Biochemist: The target is a plasmid stabilization system protein from Planctomycetia.

Target sequence: MPRIRLTASAQSDLAEIWHYIAIEQQSPLNADSLADAFNERFQLLASHPHSEELVEHLRLGTRRSIVKKRFLVFYQAESDGILILRVLHGARLIRPEDLG

Starting binder: QKKEAALYINVKMYFRGGVTEVLEEVARDLVRSLPMESLKRIYKGLTPEERDVFVNLAAKYRGVSPEEMRKFLESKQ

In silico complex, binder last:
């Protein structure tokens, strides 16, 4: 199986998204459904690490994938999988410093 | 609150997503730092299959047997 790794920032991003939907919006089933969608997307990206759009104006070697029309997954291909850098809401203005 | 959500999503990503290395290290730190009340709330929100994973993880990092950890997580207090 290809490897899927997350940075500490990406893990924090996922936790914040889950908390917002499950607790603040009182929609825990929707939050879990979104977590499942992220997992499915991560597996797809790990199997095809070069398939998505490069966003090198933000960070060299970084690609972006869109989940559920509104969440942006930023990642890099690795020799044996992918590294997830950030998971951000698409309404945000994304700056190079958001990717490290 | 956010640490509790982070551990919850960590278990779900580990169980379903095959994410292997960063989540386990973060899960270890969260299991060790969270109070038992937080671990009980997480446990109650998991499916039976996710609970088995969580019990083994929590027992490992709290230094108790899985059977002992399950008893703590299922207690009413």
């Amino acid at each position: 199986m290809p490897r899927i790794r997350l940075t500490a920032s990406a893990q924090s991003d996922l936790a914040e998204i889950w908390h917002y939907i499950a607790i603040e919006q009182q929609s825990p089933l929707n939050a879990d459904s979104l977590a499942d969608a992220f997992n499915e997307r991560f597996q797809l990206l790990a199997s095809h690490p070069h398939s998505e759009e490069l966003v090198e104006h933000l960070r060299l070697g970084t690609r972006r994938s869109i989940v559920k029309k509104r969440f942006l997954v930023f990642y890099q291909a690795e020799s044996d999988g992918i590294l997830i850098l950030r998971v951000l809401h698409g309404a945000r203005l994304i700056r190079p410093e958001d990717l490290g | 609150q956010k640490k509790e959500a982070a551990l919850y999503i960590n278990v779900k990503m580990y169980f379903r997503g095959g994410v292997t290395e960063v989540l386990e290290e973060v899960a270890r730190d969260l299991v060790r730092s969270l109070p038992m009340e937080s671990l009980k709330r997480i446990y109650k929100g998991l499916t039976p299959e996710e609970r088995d994973v969580f019990v083994n993880l929590a027992a490992k990092y709290r230094g108790v047997s899985p059977e002992e950890m399950r008893k703590f997580l299922e207690s009413k207090q």

Structural biologist: Every structure and binding effect here is a computer prediction rather than a measurement.

Biochemist: What happens with the binder carrying leucine in place of Met13, asparagine in place of Val19 and aspartate in place of Leu23?

Structural biologist: Predicted binding is about the same, so the starting design remains the incumbent. In the binder's loop, Asn19 trades valine's packing against target Ile4 and Leu6 for hydrogen bonds to Gln43 and the Pro2 and Ile4 backbones. Binder Leu13 loses most of methionine's packing, perhaps offsetting that.

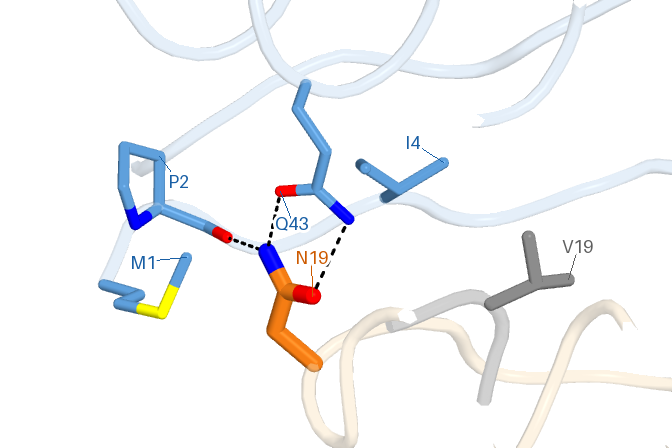
Asparagine (orange) in place of Val19 (gray), with target Met1, Pro2, Ile4 and Gln43 (blue), the old binder overlaid on the new pose. Dashes in these pictures mark polar contacts in a single prediction; only those that persist from model to model count as bonds in the text.

Biochemist: And asparagine in place of Val19, isoleucine in place of Thr20 and aspartate in place of Leu23?

Structural biologist: This design is predicted to bind more tightly and becomes the incumbent. Binder Asn19 makes those same bonds, Ile20 rests against target Ile4, which threonine only grazed, and binder Glu21 pairs backbones with Ile4. The loop seems to fasten along the target's strand, though no mutation earns sole credit.

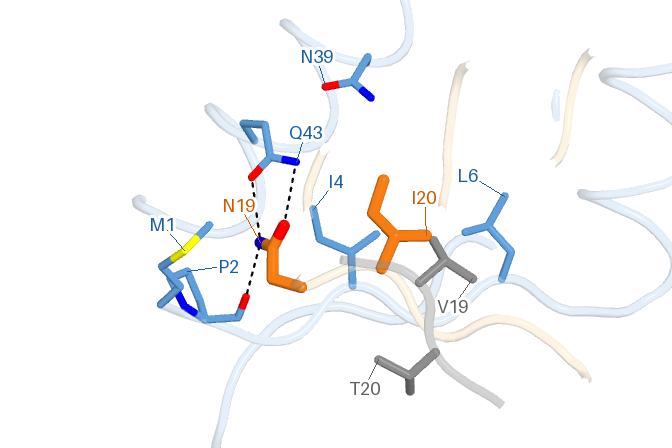
Asparagine and isoleucine in place of Val19 and Thr20, overlaid near target Met1, Pro2, Ile4 and Gln43.

Biochemist: What about serine in place of Gln1, and leucine in place of both Tyr14 and Ala27?

Structural biologist: Tighter binding is predicted, and all three are kept. None touches the target steadily before or after, so the cause is unclear. Elsewhere, binder Asn10 and Val26 gain contact with target Gln11.

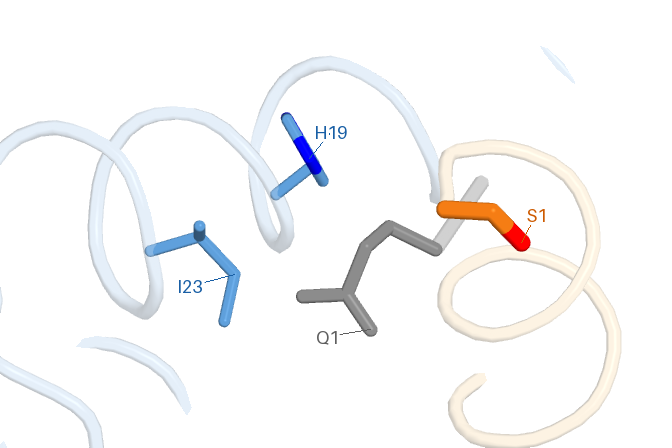
Serine in place of Gln1, with target His19 and Ile23.

Biochemist: Glycine in place of Ala5, serine in place of Ala6 and leucine in place of Asn19?

Structural biologist: By the model, that is far less likely to bind, and the incumbent stays. No reliable pose emerges. Leucine cannot make asparagine's side-chain hydrogen bonds, and glycine removes the methyl that met target Trp18 and His19; either could matter.

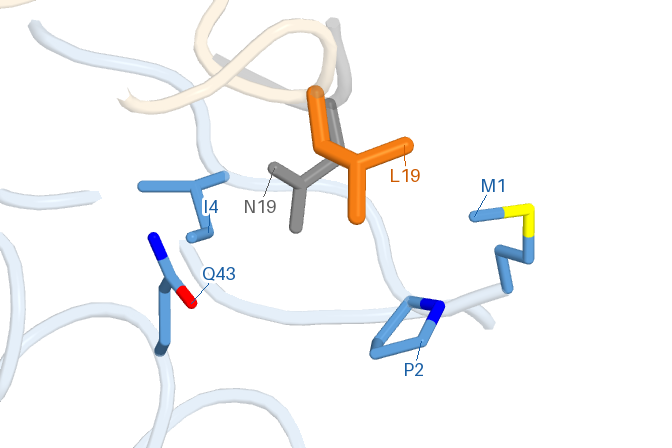
Leucine in place of Asn19, with target Met1, Pro2, Ile4 and Gln43.

Biochemist: How about threonine in place of Ser1, and glutamine in place of both Ala6 and Tyr8?

Structural biologist: Predicted binding hardly moves, so these are dropped. Binder Gln6 reaches target Ala15, while Gln8 hydrogen-bonds to target Trp18, replacing tyrosine's packing there and its bond to Asp32. Gains and losses may cancel.

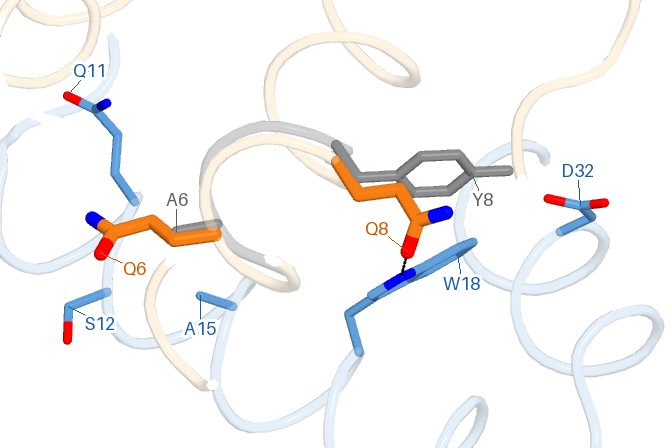
Glutamine in place of Ala6 and Tyr8, with target Ala15, Trp18 and Asp32.

Biochemist: Serine in place of Lys2, with leucine in place of both Ala5 and Asn19?

Structural biologist: The model finds binding far less likely, and the incumbent holds. Without a trustworthy pose, the contacts cannot explain it. Losing binder Asn19 is again suspect, but Lys2 and Ala5 both lay against target His19 and may matter too.

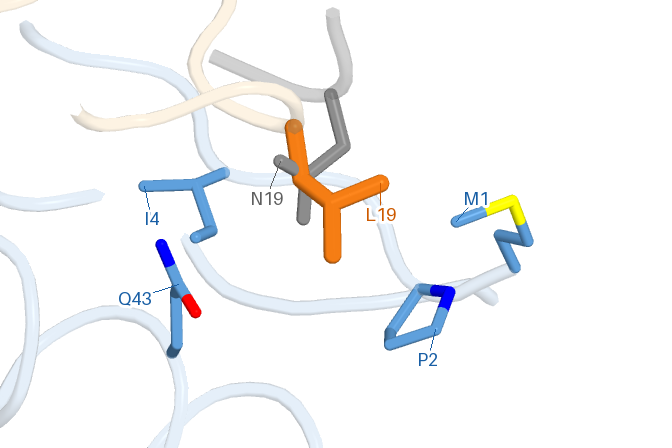
Leucine in place of Asn19, with target Met1, Pro2, Ile4 and Gln43.

Biochemist: What of isoleucine in place of Asn10, leucine in place of Met13 and tryptophan in place of Leu30?

Structural biologist: It is predicted to bind far more tightly and takes over as incumbent. On the binder's second helix, Trp30 reaches target Gln11 and Ala15, where leucine had no lasting contact. On the first, Ile10 packs against Gln11 instead of hydrogen-bonding, and position 13 shifts from target Leu14 and Ala35 to Asn39. Covering more of the target's helix plausibly helps, though the contributions cannot be separated.

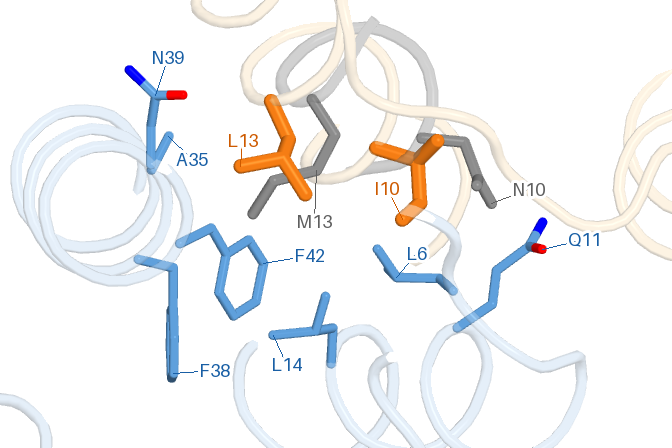
Isoleucine and leucine in place of Asn10 and Met13, with target Gln11, Leu14, Ala35 and Asn39.

Biochemist: And valine in place of Asn19, with leucine in place of Trp30?

Structural biologist: Binding becomes far less likely by the model, so neither is kept. There is no dependable pose, perhaps because asparagine's side-chain bonds and tryptophan's broad ring disappear together. The starting binder has both Val19 and Leu30, so context probably matters.

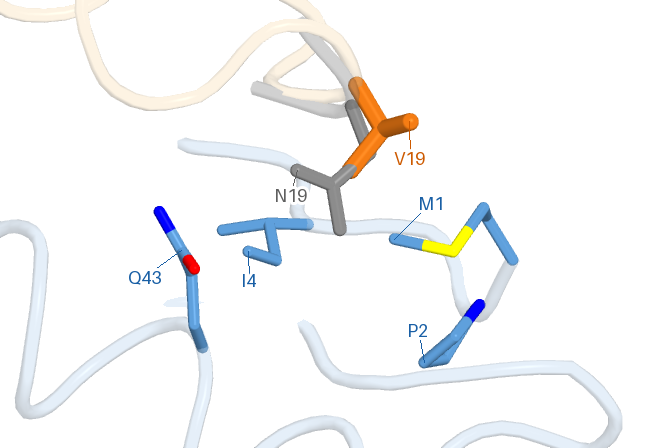
Valine in place of Asn19, with target Met1, Pro2, Ile4 and Gln43.

Biochemist: Isoleucine in place of Lys2 and valine in place of Ile9?

Structural biologist: That design is predicted to bind far more weakly and is set aside. Valine, a carbon smaller, still meets target Trp18 but loses Ala31 and Leu34, suggesting an underfilled hydrophobic patch. Binder position 2 also gives up its salt bridge to target Glu16.

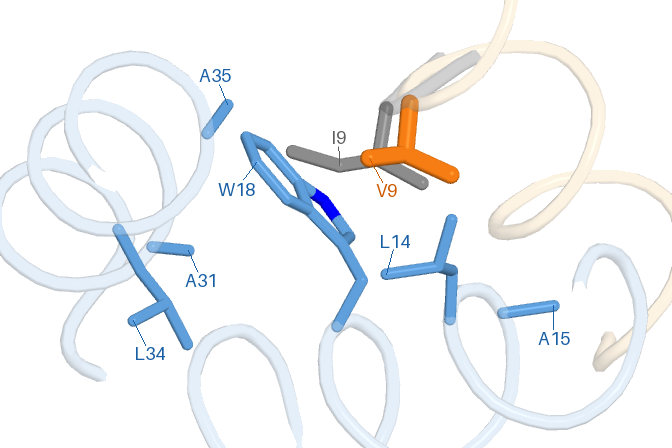
Valine in place of Ile9, with target Trp18, Ala31 and Leu34.

Biochemist: What comes of leucine in place of Arg16, threonine in place of Gly17 and leucine in place of Ile20?

Structural biologist: Weaker predicted binding, leaving the incumbent standing. Binder Leu16 preserves arginine's packing but cannot form its salt bridges to target Asp32 and Asp36. New contacts from Thr17 to target Asn39 and Leu20 to target Leu6 apparently fail to compensate.

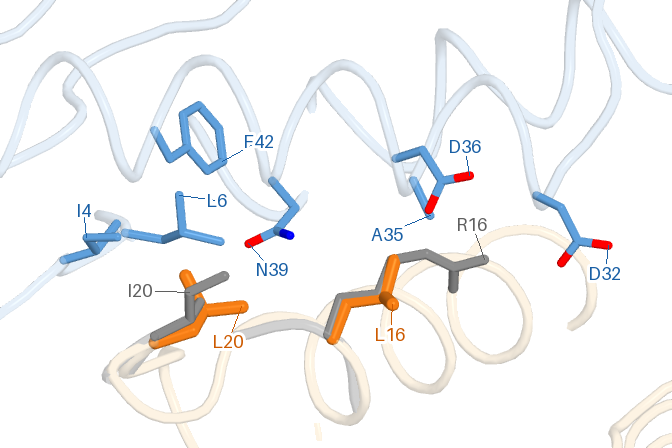
Leucine in place of Arg16 and Ile20, with target Ile4, Leu6, Asp32 and Asp36.

Biochemist: Histidine in place of Arg16 and serine in place of Val22?

Structural biologist: This is predicted to bind far more weakly than the incumbent, which stays. Histidine, shorter and mostly neutral, loses both the salt bridges and the packing, while binder Ser22 only skims target Gln11, where valine rested. Both losses may contribute.

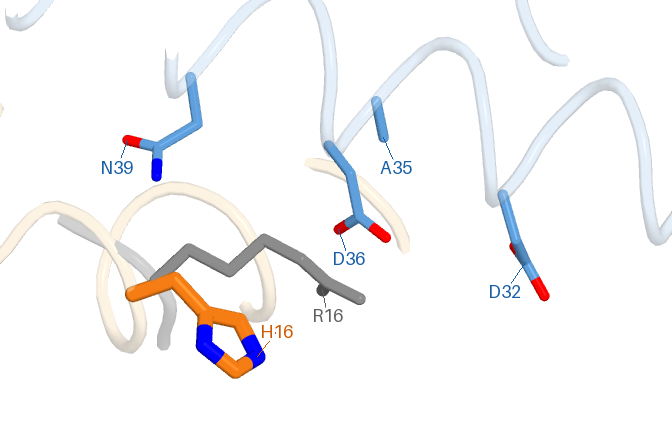
Histidine in place of Arg16, with target Asp32, Ala35, Asp36 and Asn39.

Biochemist: And tyrosine in place of Ile9, histidine in place of Arg16 and phenylalanine in place of Ile20?

Structural biologist: The prediction is much weaker binding, so nothing carries forward. Binder Tyr9 exchanges target Ala31 and Leu34 for Leu14 and Ala35, and binder Phe20 adds target Asn39 and Phe42. But the salt bridges to the aspartates vanish again, a likely common cause.

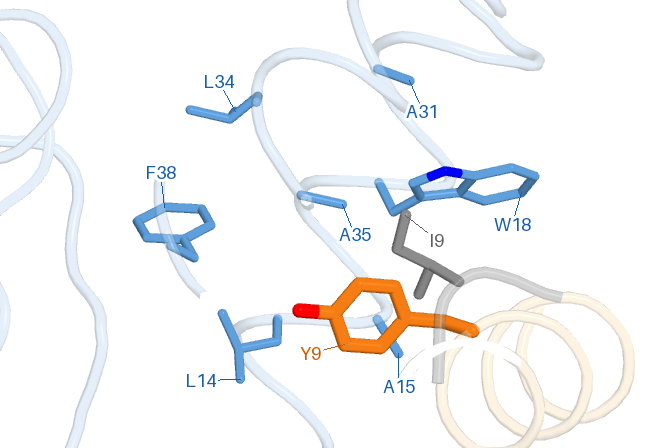
Tyrosine in place of Ile9, with target Leu14, Trp18, Ala31, Leu34 and Ala35.

Biochemist: How about aspartate in place of Lys2, glycine in place of Val26 and asparagine in place of Leu27?

Structural biologist: It is predicted to bind far more weakly, and the incumbent remains. Binder Asp2 may repel target Glu16, formerly lysine's partner. Glycine abandons the packing against target Ala8 and Gln11 and could loosen the binder's second helix, although Asn27 gains a hydrogen bond to that glutamine.

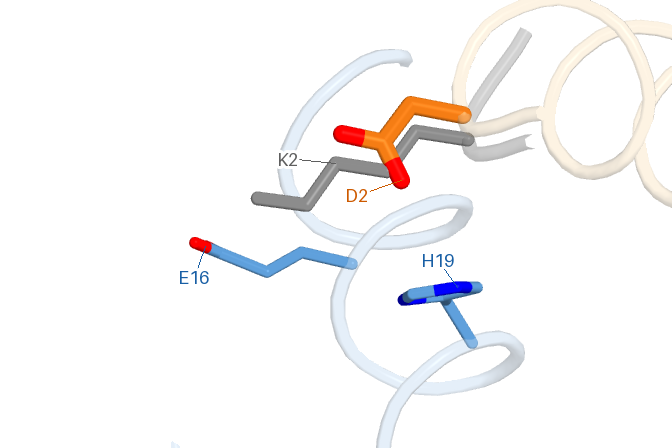
Aspartate in place of Lys2, with target Glu16 and His19.

Biochemist: Valine in place of Lys2 and glycine in place of Ala6?

Structural biologist: Predicted binding tightens, making this the incumbent. Valine forfeits the salt bridge but lies against target Ala15, Glu16 and His19. Glycine scarcely meets Ala15, which alanine touched, yet binder Ala5, Ile9 and Leu13 gain target Trp18, Leu14 and Phe38 respectively. Perhaps the helix settles closer.

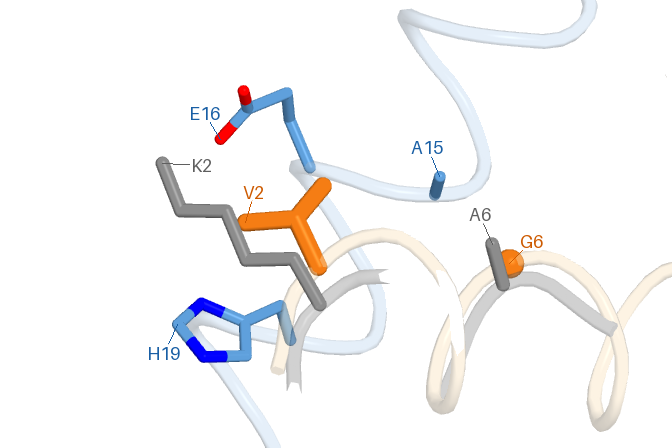
Valine and glycine in place of Lys2 and Ala6, with target Ala15, Glu16 and His19.

Biochemist: What about leucine in place of Gly6, asparagine in place of Val22 and arginine in place of Asp23?

Structural biologist: That is far less likely to bind, by the model, and is discarded. Its placement is too uncertain to show why. Leucine might crowd target Ala15, or the loop mutations might disrupt contacts with target Ala8 and Gln11.

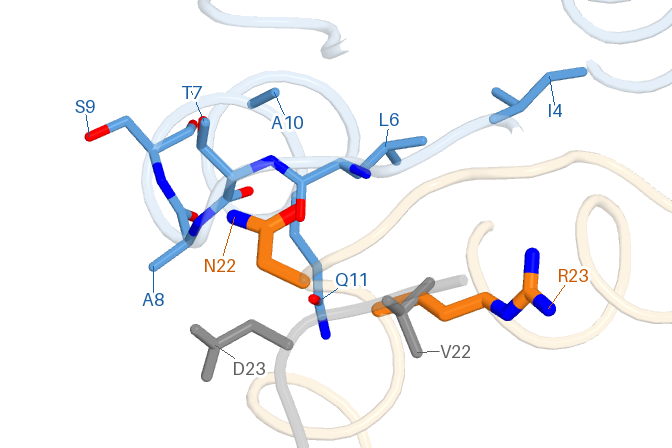
Asparagine and arginine in place of Val22 and Asp23, overlaid on the earlier pose, with target Leu6, Ala8 and Gln11.

Biochemist: Proline in place of Val2 and lysine in place of Ile20?

Structural biologist: Predicted binding is essentially level, so the incumbent stays. Proline retains contact with target Glu16 and His19. Lysine still leans on target Ile4 and adds a hydrogen bond to Asn39, while binder Asn19 rearranges its bonds, apparently an even trade.

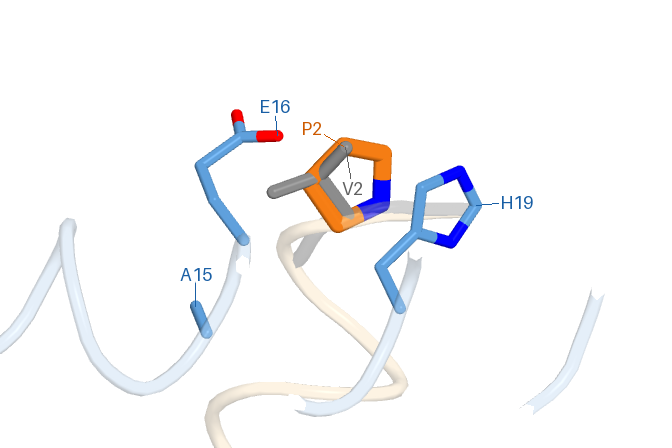
Proline in place of Val2, with target Ala15, Glu16 and His19.

Biochemist: Which design is best overall?

Structural biologist: The one that introduces Val2 and Gly6. It has a confidently modelled interface and is predicted to bind far more tightly than the starting binder.

Its sequence: SVKEAGLYIIVKLLFRGGNIEVDEEVLRDWVRSLPMESLKRIYKGLTPEERDVFVNLAAKYRGVSPEEMRKFLESKQ

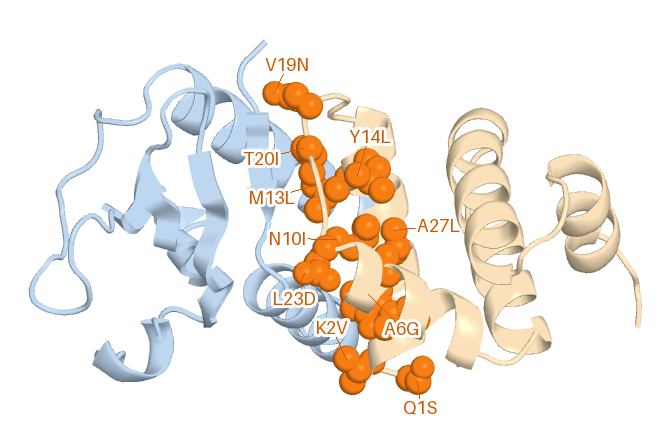
The final complex, target pale blue and binder pale orange, with side chains that differ from the start as orange spheres.

Biochemist: So what does this target want from a binder?

Structural biologist: The mutations come in groups, so individual preferences are inferences. The predictions favor a largely hydrophobic face on the binder's first helix: Val2 and small Ala5 by target His19, Ile9 among target Leu14, Trp18, Ala31 and Leu34, Ile10 on target Gln11, and Leu13 on target Phe38. They also favor a long, positive side chain, binder Arg16, facing target Asp32 and Asp36.

In the binder's loop, they favor polar Asn19 and Glu21 pairing backbones with the target's strand, and a side chain at 20 long enough to cover target Ile4. On the second helix, they favor nonpolar Val26 and bulky Trp30 around target Gln11.

The predictions argue against designs that remove the binder's positive charge at 16, shorten Ile9, swap Asn19 for a hydrophobic residue, strip the packing around target Gln11, or put an acid beside target Glu16.